A nanobody against an MJ1316 domain protein, candidate by candidate

The starting design is a 126-residue nanobody that sits across the strands and neighbouring loops of its target, the MJ1316 RNA cyclic group end recognition domain-containing protein from Euryarchaeota. Every structure and binding effect here is inferred by computation, not observed.

Target sequence: MRTSHRLLLRFYHDPGYDFSRIEVEYADRGAPGDRSTVHGDRVVALDAQYLEVDAGTHVACIPYHRVRRILYDGEIVWERDWP

Starting nanobody: EVQLVESGGGVVQPGGSLRLSCAASGFTLSDNRAYWYRQAAGIERELIASINDDGSTYYVKSVKGRFTISRDNSENTMYLQMNSLRAEDTGLYYCAKRELDSDYYDSWDVPYTMYWGQGTLVTVSS

Predicted starting complex, target first:
Amino acid sequence: MRTSHRLLLRFYHDPGYDFSRIEVEYADRGAPGDRSTVHGDRVVALDAQYLEVDAGTHVACIPYHRVRRILYDGEIVWERDWP
Amino acid sequence: EVQLVESGGGVVQPGGSLRLSCAASGFTLSDNRAYWYRQAAGIERELIASINDDGSTYYVKSVKGRFTISRDNSENTMYLQMNSLRAEDTGLYYCAKRELDSDYYDSWDVPYTMYWGQGTLVTVSS
Repeated sequence: MRTSHRLLLRFYHDPGYDFSRIEVEYADRGAPGDRSTVHGDRVVALDAQYLEVDAGTHVACIPYHRVRRILYDGEIVWERDWP
Repeated sequence: EVQLVESGGGVVQPGGSLRLSCAASGFTLSDNRAYWYRQAAGIERELIASINDDGSTYYVKSVKGRFTISRDNSENTMYLQMNSLRAEDTGLYYCAKRELDSDYYDSWDVPYTMYWGQGTLVTVSS
């Protein structure tokens, strides 16, 4: 299990956190800066290998290896290149 | 032969309730993520709720607190309980199932196929 997946599951299930305050930044070819951010209230599910995001007319499946940062209330709580 | 058959649509007054059913065949519903979508006149289908294989649920903001998705594994049937219905809830309601393409590992994209029912009409009017 990737660390980003484990942390997202913990924030999702821990009643001390409000998952809607989570933001997930991921690598996204063609987006400005080659990255995109999704708010936690648009996360449909946390699957084994990817997170599923509500895109309105469809769902987007984003593999955990594309996740670069996880933020809570705008503060970075994890990023891929930790020292 | 994956099939999804919706039922339970009808005409209700604002504030009323309906329960939609989605009978699944050709697959085990509890092993799959399943969805409810709706389509109002003049707009594209929109996701409204989903239920995961582990029973966890997701709702879009406009229906959260009013709609409840559930399933009966012994009947291989998914339900949508709709309470406090509003005029804007009028539309065709579809159930759907996602199937991931097999053997996908560490790819940039995660392709999948959606299977749709034919829809059941819900009309909320006085």

Numbering runs sequentially along each chain, with no antibody scheme. The binder's CDR1 faces target Asp47 and Glu52, while CDR2 and part of the framework lie around target Asp54. The long CDR3 reaches across target Tyr50 and Cys61 to Arg29 and Arg66. Each candidate is compared with its parent, the best design so far.

The first candidate is Arg98→Ile in CDR3, where the arginine forms salt bridges with target Asp47 and Glu52 and a hydrogen bond to Tyr50. The binder ends up with far worse predicted binding. No reliable pose emerges, perhaps because this parent depends on those polar links.

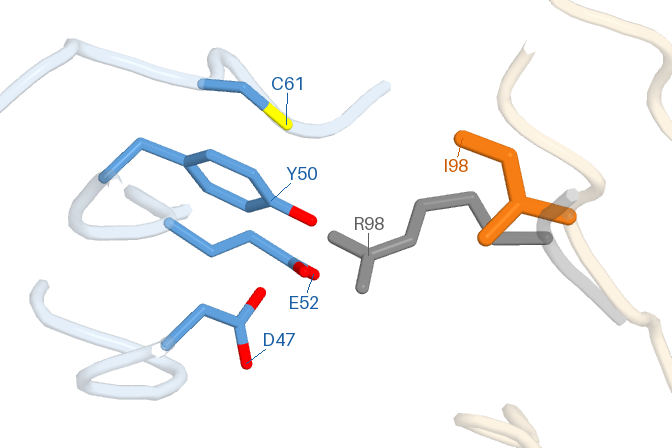
Arg98→Ile laid onto the parent's pose, with the old side chain gray, the new one orange, and target Asp47, Tyr50 and Glu52 blue. Only one of the repeated predictions is pictured each time, with dashes for its possible hydrogen bonds; some don't hold up in repeat predictions, and the text doesn't count them.

Tyr58→Phe changes a CDR2 residue that rests against target Arg42, Val43, Val44 and Asp54 and hydrogen-bonds to Asp54. In this binder, the substitution sharply reduces predicted binding and leaves the pose uncertain. Phenylalanine lacks only the hydroxyl, which suggests that the hydrogen bond matters.

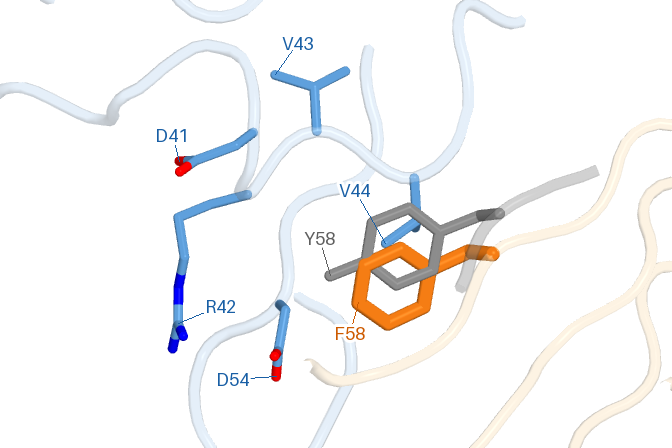
Tyr58→Phe beside target Arg42, Val43, Val44 and Asp54.

Tyr58→Ile puts a branched aliphatic side chain on the same patch. Predicted binding after this substitution is greatly reduced. The binder finds no convincing placement, plausibly because both ring and hydroxyl are gone.

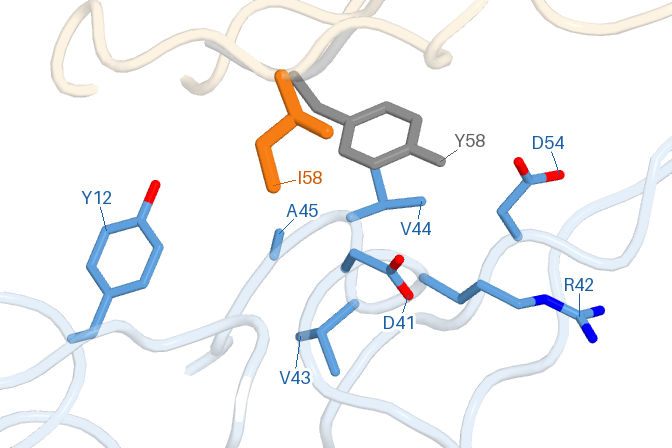
Tyr58→Ile laid onto the parent's pose, near target Arg42, Val44 and Asp54.

Trp108→Asp replaces a CDR3 ring that lies against target Ala27, Arg29 and Arg66, at a position with a backbone hydrogen bond to Arg66. As for this candidate, it is predicted to bind far worse. Its pose is unresolved, and a small acid probably cannot replace the ring's broad surface, even beside arginines.

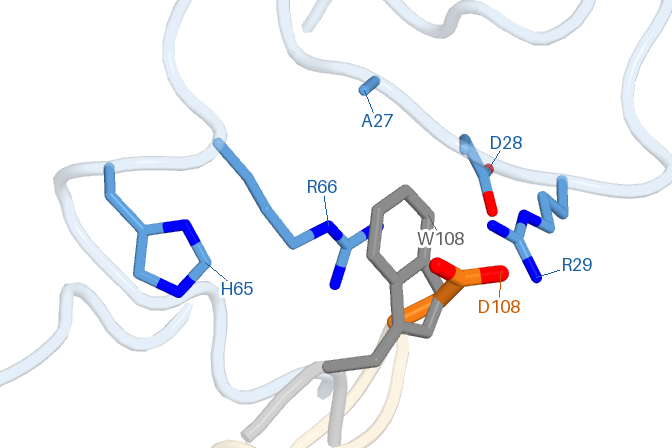
Trp108→Asp with target Ala27, Arg29 and Arg66.

Asp109→Gln alters the next CDR3 residue, which forms a salt bridge with target Arg66. Here the substitution boosts predicted binding, and the candidate becomes the parent. Gln109 hydrogen-bonds to target Asp28 and leans on Ile62. Binder Trp108 gains contact with target Asp34, and binder Val110 pairs its backbone with target Cys61, although binder Leu47, Tyr58 and Ser107 give up some contacts. A longer, neutral amide may suit a spot flanked by an acid and a hydrophobic residue.

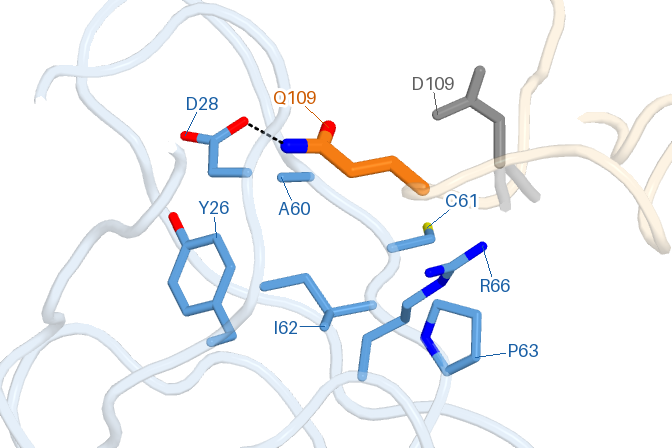
Asp109→Gln among target Asp28, Ile62 and Arg66.

Arg98→Gly removes a side chain that, in the new parent, hydrogen-bonds to target Tyr50 and pairs with Glu52. Modelled binding after the change is much weaker, with no dependable pose. Glycine may leave a gap or make the base of CDR3 too flexible.

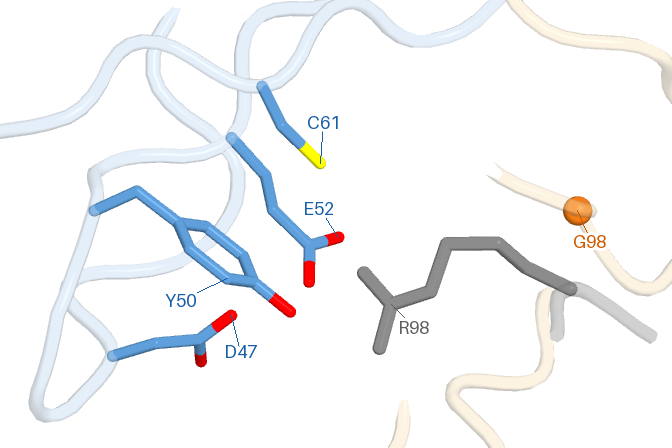
Arg98→Gly near target Asp47, Tyr50 and Glu52.

Arg33→Phe changes the CDR1 arginine that forms salt bridges with target Asp47 and Glu52. The binder ends up far worse in predicted binding and cannot be placed with confidence. An uncharged ring is probably a poor partner for these carboxylates.

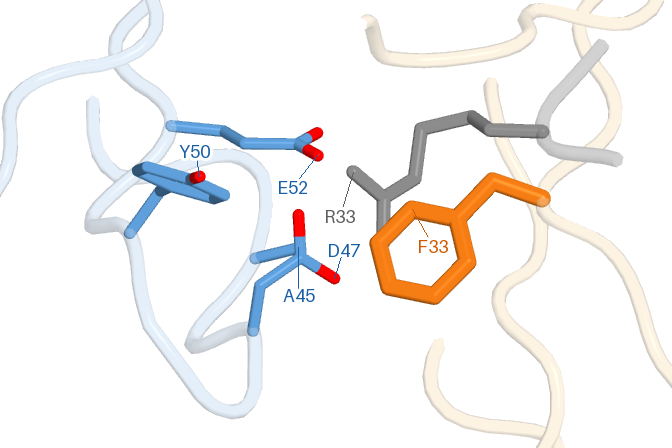
Arg33→Phe facing target Asp47, Tyr50 and Glu52.

Leu100→Asp swaps a CDR3 leucine that rests on target Tyr50. In this binder, it cuts expected binding severely. No clear pose results, and the cost of burying a charge against an aromatic ring is a likely cause.

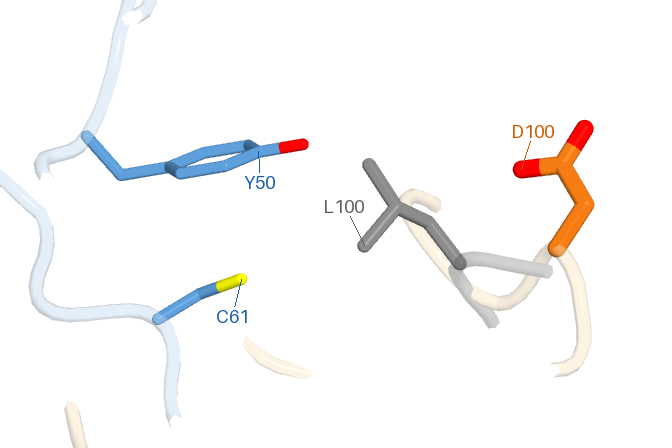
Leu100→Asp beside target Tyr50 and Cys61.

Val110→Trp enlarges a CDR3 residue nestled against target Tyr50, Cys61 and Pro63. Predicted binding afterwards is about the same, so the parent keeps valine. Tryptophan preserves the backbone hydrogen bond to target Cys61 but lies against Gln49 and Tyr50, apparently trading one patch for a comparable one.

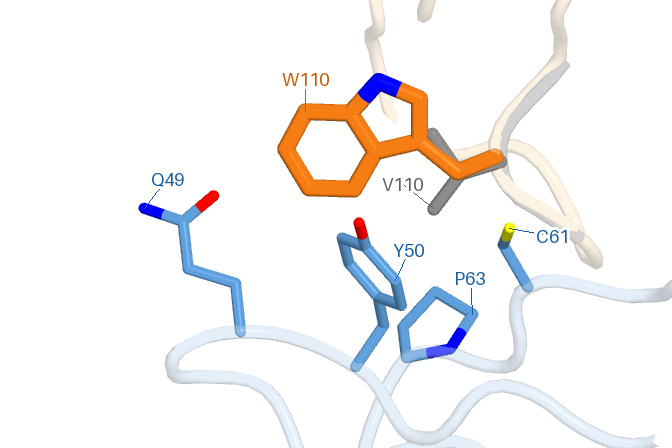
Val110→Trp with target Gln49, Tyr50, Cys61 and Pro63.

Arg33→Pro and Gln109→Asp come together. The arginine pairs with target Asp47 and Glu52, and the glutamine meets target Asp28 and Ile62. As for this pair, computed binding ends up far worse, without a trustworthy pose. Lost salt bridges, proline's backbone constraint and the return to aspartate could all contribute.

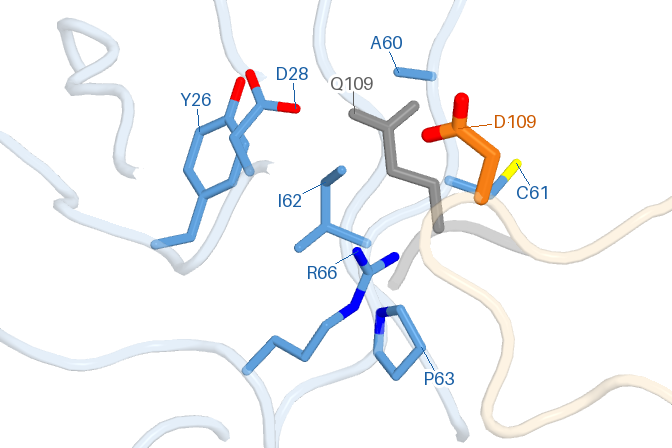
Gln109→Asp near target Asp28, Ile62 and Arg66.

Arg98→Ile is now made in the parent carrying Gln109, where the arginine engages target Tyr50 and Glu52. In this binder, it improves predicted binding and is carried forward. Ile98 only grazes target Glu52, Val59 and Cys61, while binder Leu47 regains a backbone hydrogen bond with target Gly56 and binder Tyr58 settles back against target Asp54. The first candidate differs only in having Asp109, so the effect depends on that position. Perhaps Gln109 secures CDR3 enough to make the arginine's links dispensable.

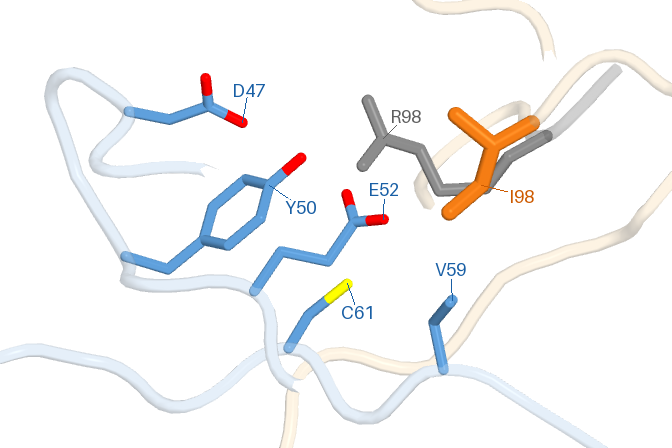
Arg98→Ile beside target Glu52, Val59 and Cys61.

Ser107→Trp and Trp108→Glu change adjacent CDR3 residues. The serine has a backbone hydrogen bond to target Arg66, and the tryptophan covers target Ala27, Asp28, Arg29, Asp34 and Arg66. Binding after both substitutions is predicted to be reduced. Trp107 keeps the backbone bond, but Glu108 reaches only Asp28 and Arg29, suggesting that a ring next door does not make up for the lost coverage.

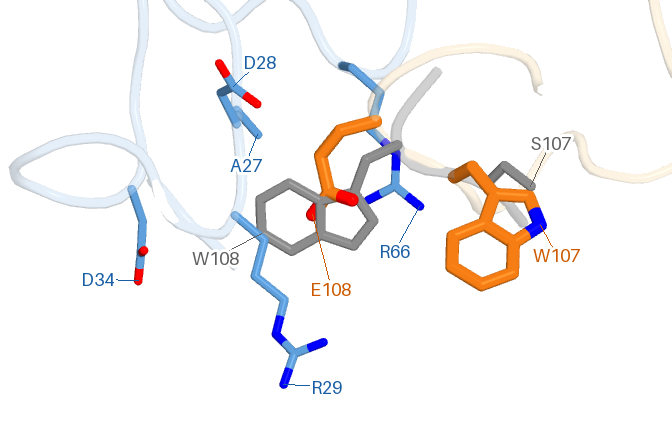
Ser107→Trp and Trp108→Glu with target Asp28, Arg29 and Arg66.

Trp108→Leu offers the same target surface a smaller hydrophobic side chain. The candidate ends up with far weaker modelled binding and no settled pose. Hydrophobicity alone seems insufficient where a large, flat ring used to sit.

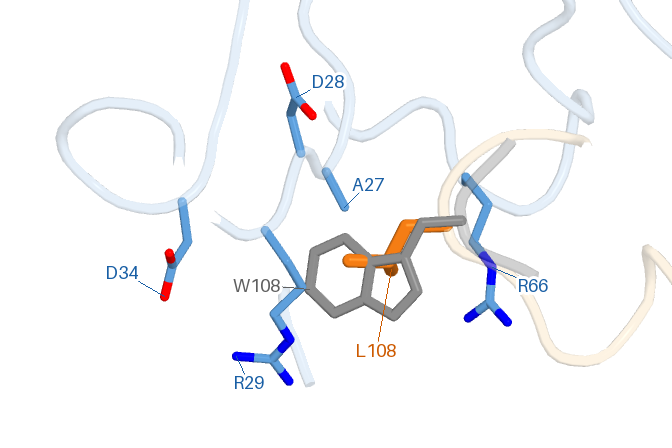
Trp108→Leu near target Ala27, Arg29, Asp34 and Arg66.

Ile98→Val comes with Asp106→Ser. The isoleucine brushes target Glu52, Val59 and Cys61, and the CDR3 aspartate has a backbone hydrogen bond to target Arg66. Together they greatly reduce predicted binding. Neither new residue holds a steady contact. Binder Tyr35, Leu100 and Tyr112 gain packing, but hydrogen bonds to target Gly56 and Asp54 disappear, as does contact with Arg42. The binder may have shifted, though neither substitution can be singled out.

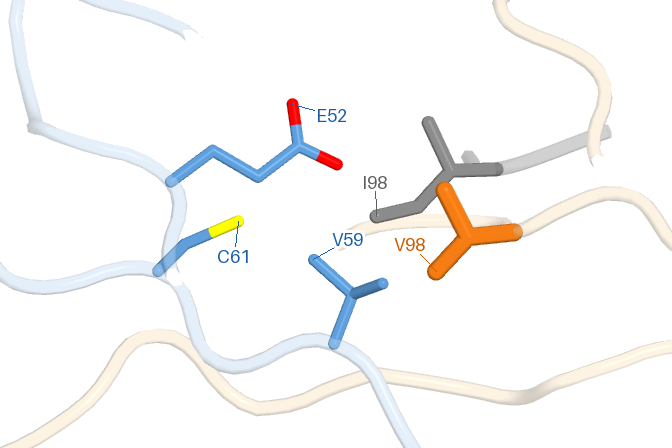
Ile98→Val beside target Glu52, Val59 and Cys61.

Tyr35→Glu replaces a CDR1 tyrosine that lies against target Glu52 and hydrogen-bonds to it. Expected binding after the substitution is far lower. The pose is undetermined, and repulsion between the acids is a plausible reason.

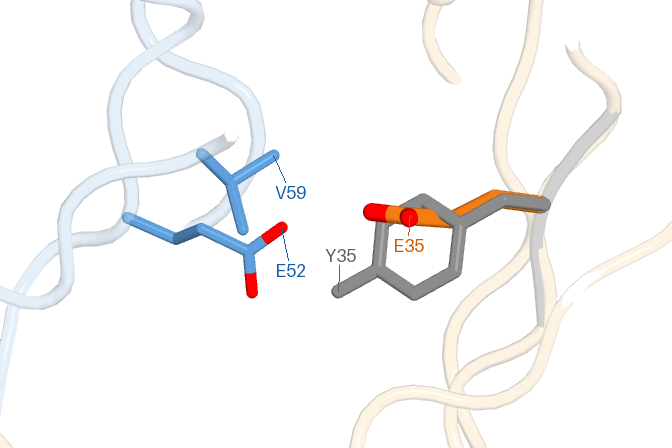
Tyr35→Glu laid onto the parent's pose, near target Glu52 and Val59.

Tyr35→Asn gives that partner of target Glu52 a neutral amide. The binder ends up far worse in the prediction, again without a reliable placement. Charge therefore cannot be the whole story, and tyrosine's reach and ring probably matter.

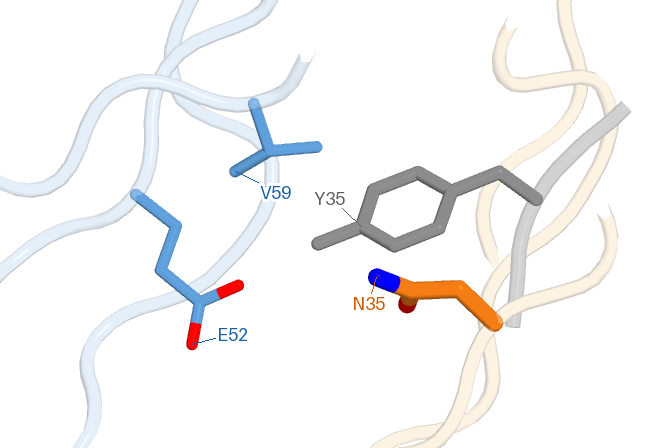
Tyr35→Asn with target Glu52 and Val59.

Ala34→Met is paired with Leu100→Val. The CDR1 alanine has no lasting contact with the target, and the leucine rests on target Tyr50. In this binder, the pair boosts predicted binding, and both pass into the parent. Met34 still makes no consistent contact and Val100 still meets Tyr50, so the contacts explain neither the gain nor which substitution supplies it.

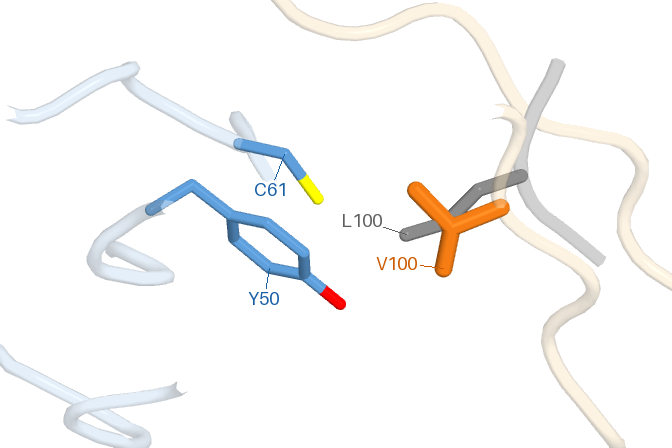
Leu100→Val beside target Tyr50 and Cys61.

Tyr58→Asn shortens the CDR2 residue that spans target Arg42 to Val44 and hydrogen-bonds to Asp54. Computed binding after this change is greatly reduced, and no firm pose appears. Asparagine can form hydrogen bonds, but is probably too short to stand in for tyrosine.

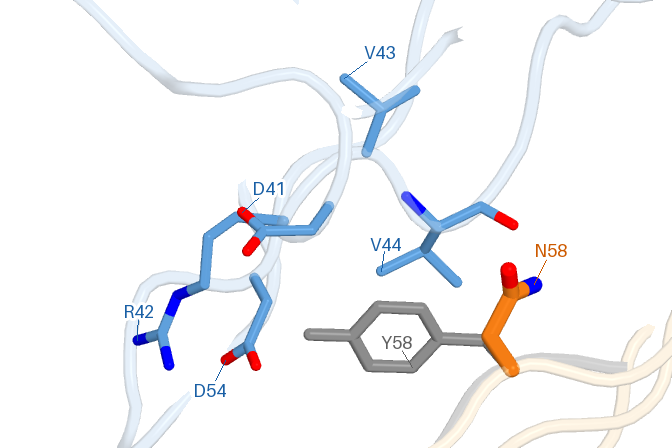
Tyr58→Asn laid onto the parent's pose, near target Arg42, Val44 and Asp54.

The best design overall carries Ala34→Met, Arg98→Ile, Leu100→Val and Asp109→Gln. It is predicted to bind far better than the start, with moderate confidence in its modelled interface.

Final nanobody: EVQLVESGGGVVQPGGSLRLSCAASGFTLSDNRMYWYRQAAGIERELIASINDDGSTYYVKSVKGRFTISRDNSENTMYLQMNSLRAEDTGLYYCAKIEVDSDYYDSWQVPYTMYWGQGTLVTVSS

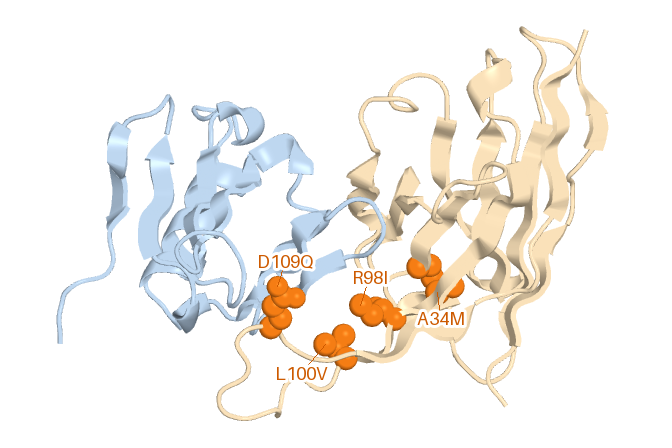
The final complex, with the target pale blue, the binder pale orange and side chains that differ from the start as orange spheres.

The predictions favor a binder that meets the target's acidic strands with Arg33 at target Asp47 and Glu52, Tyr35 at target Glu52, and Tyr58, hydroxyl included, at target Asp54. In CDR3, they favor broad Trp108 against target Arg29 and Arg66, neutral Gln109 between target Asp28 and Ile62, and a hydrophobic residue at 100 on target Tyr50, with valine tested only alongside Met34. Isoleucine is preferred at binder position 98 only with Gln109 present, while 110 accepts valine or tryptophan. They argue against acids at binder positions 35, 100, 108 and 109, glycine at 98, losing the charge at 33, and shrinking the aromatic side chains at 35, 58 and 108.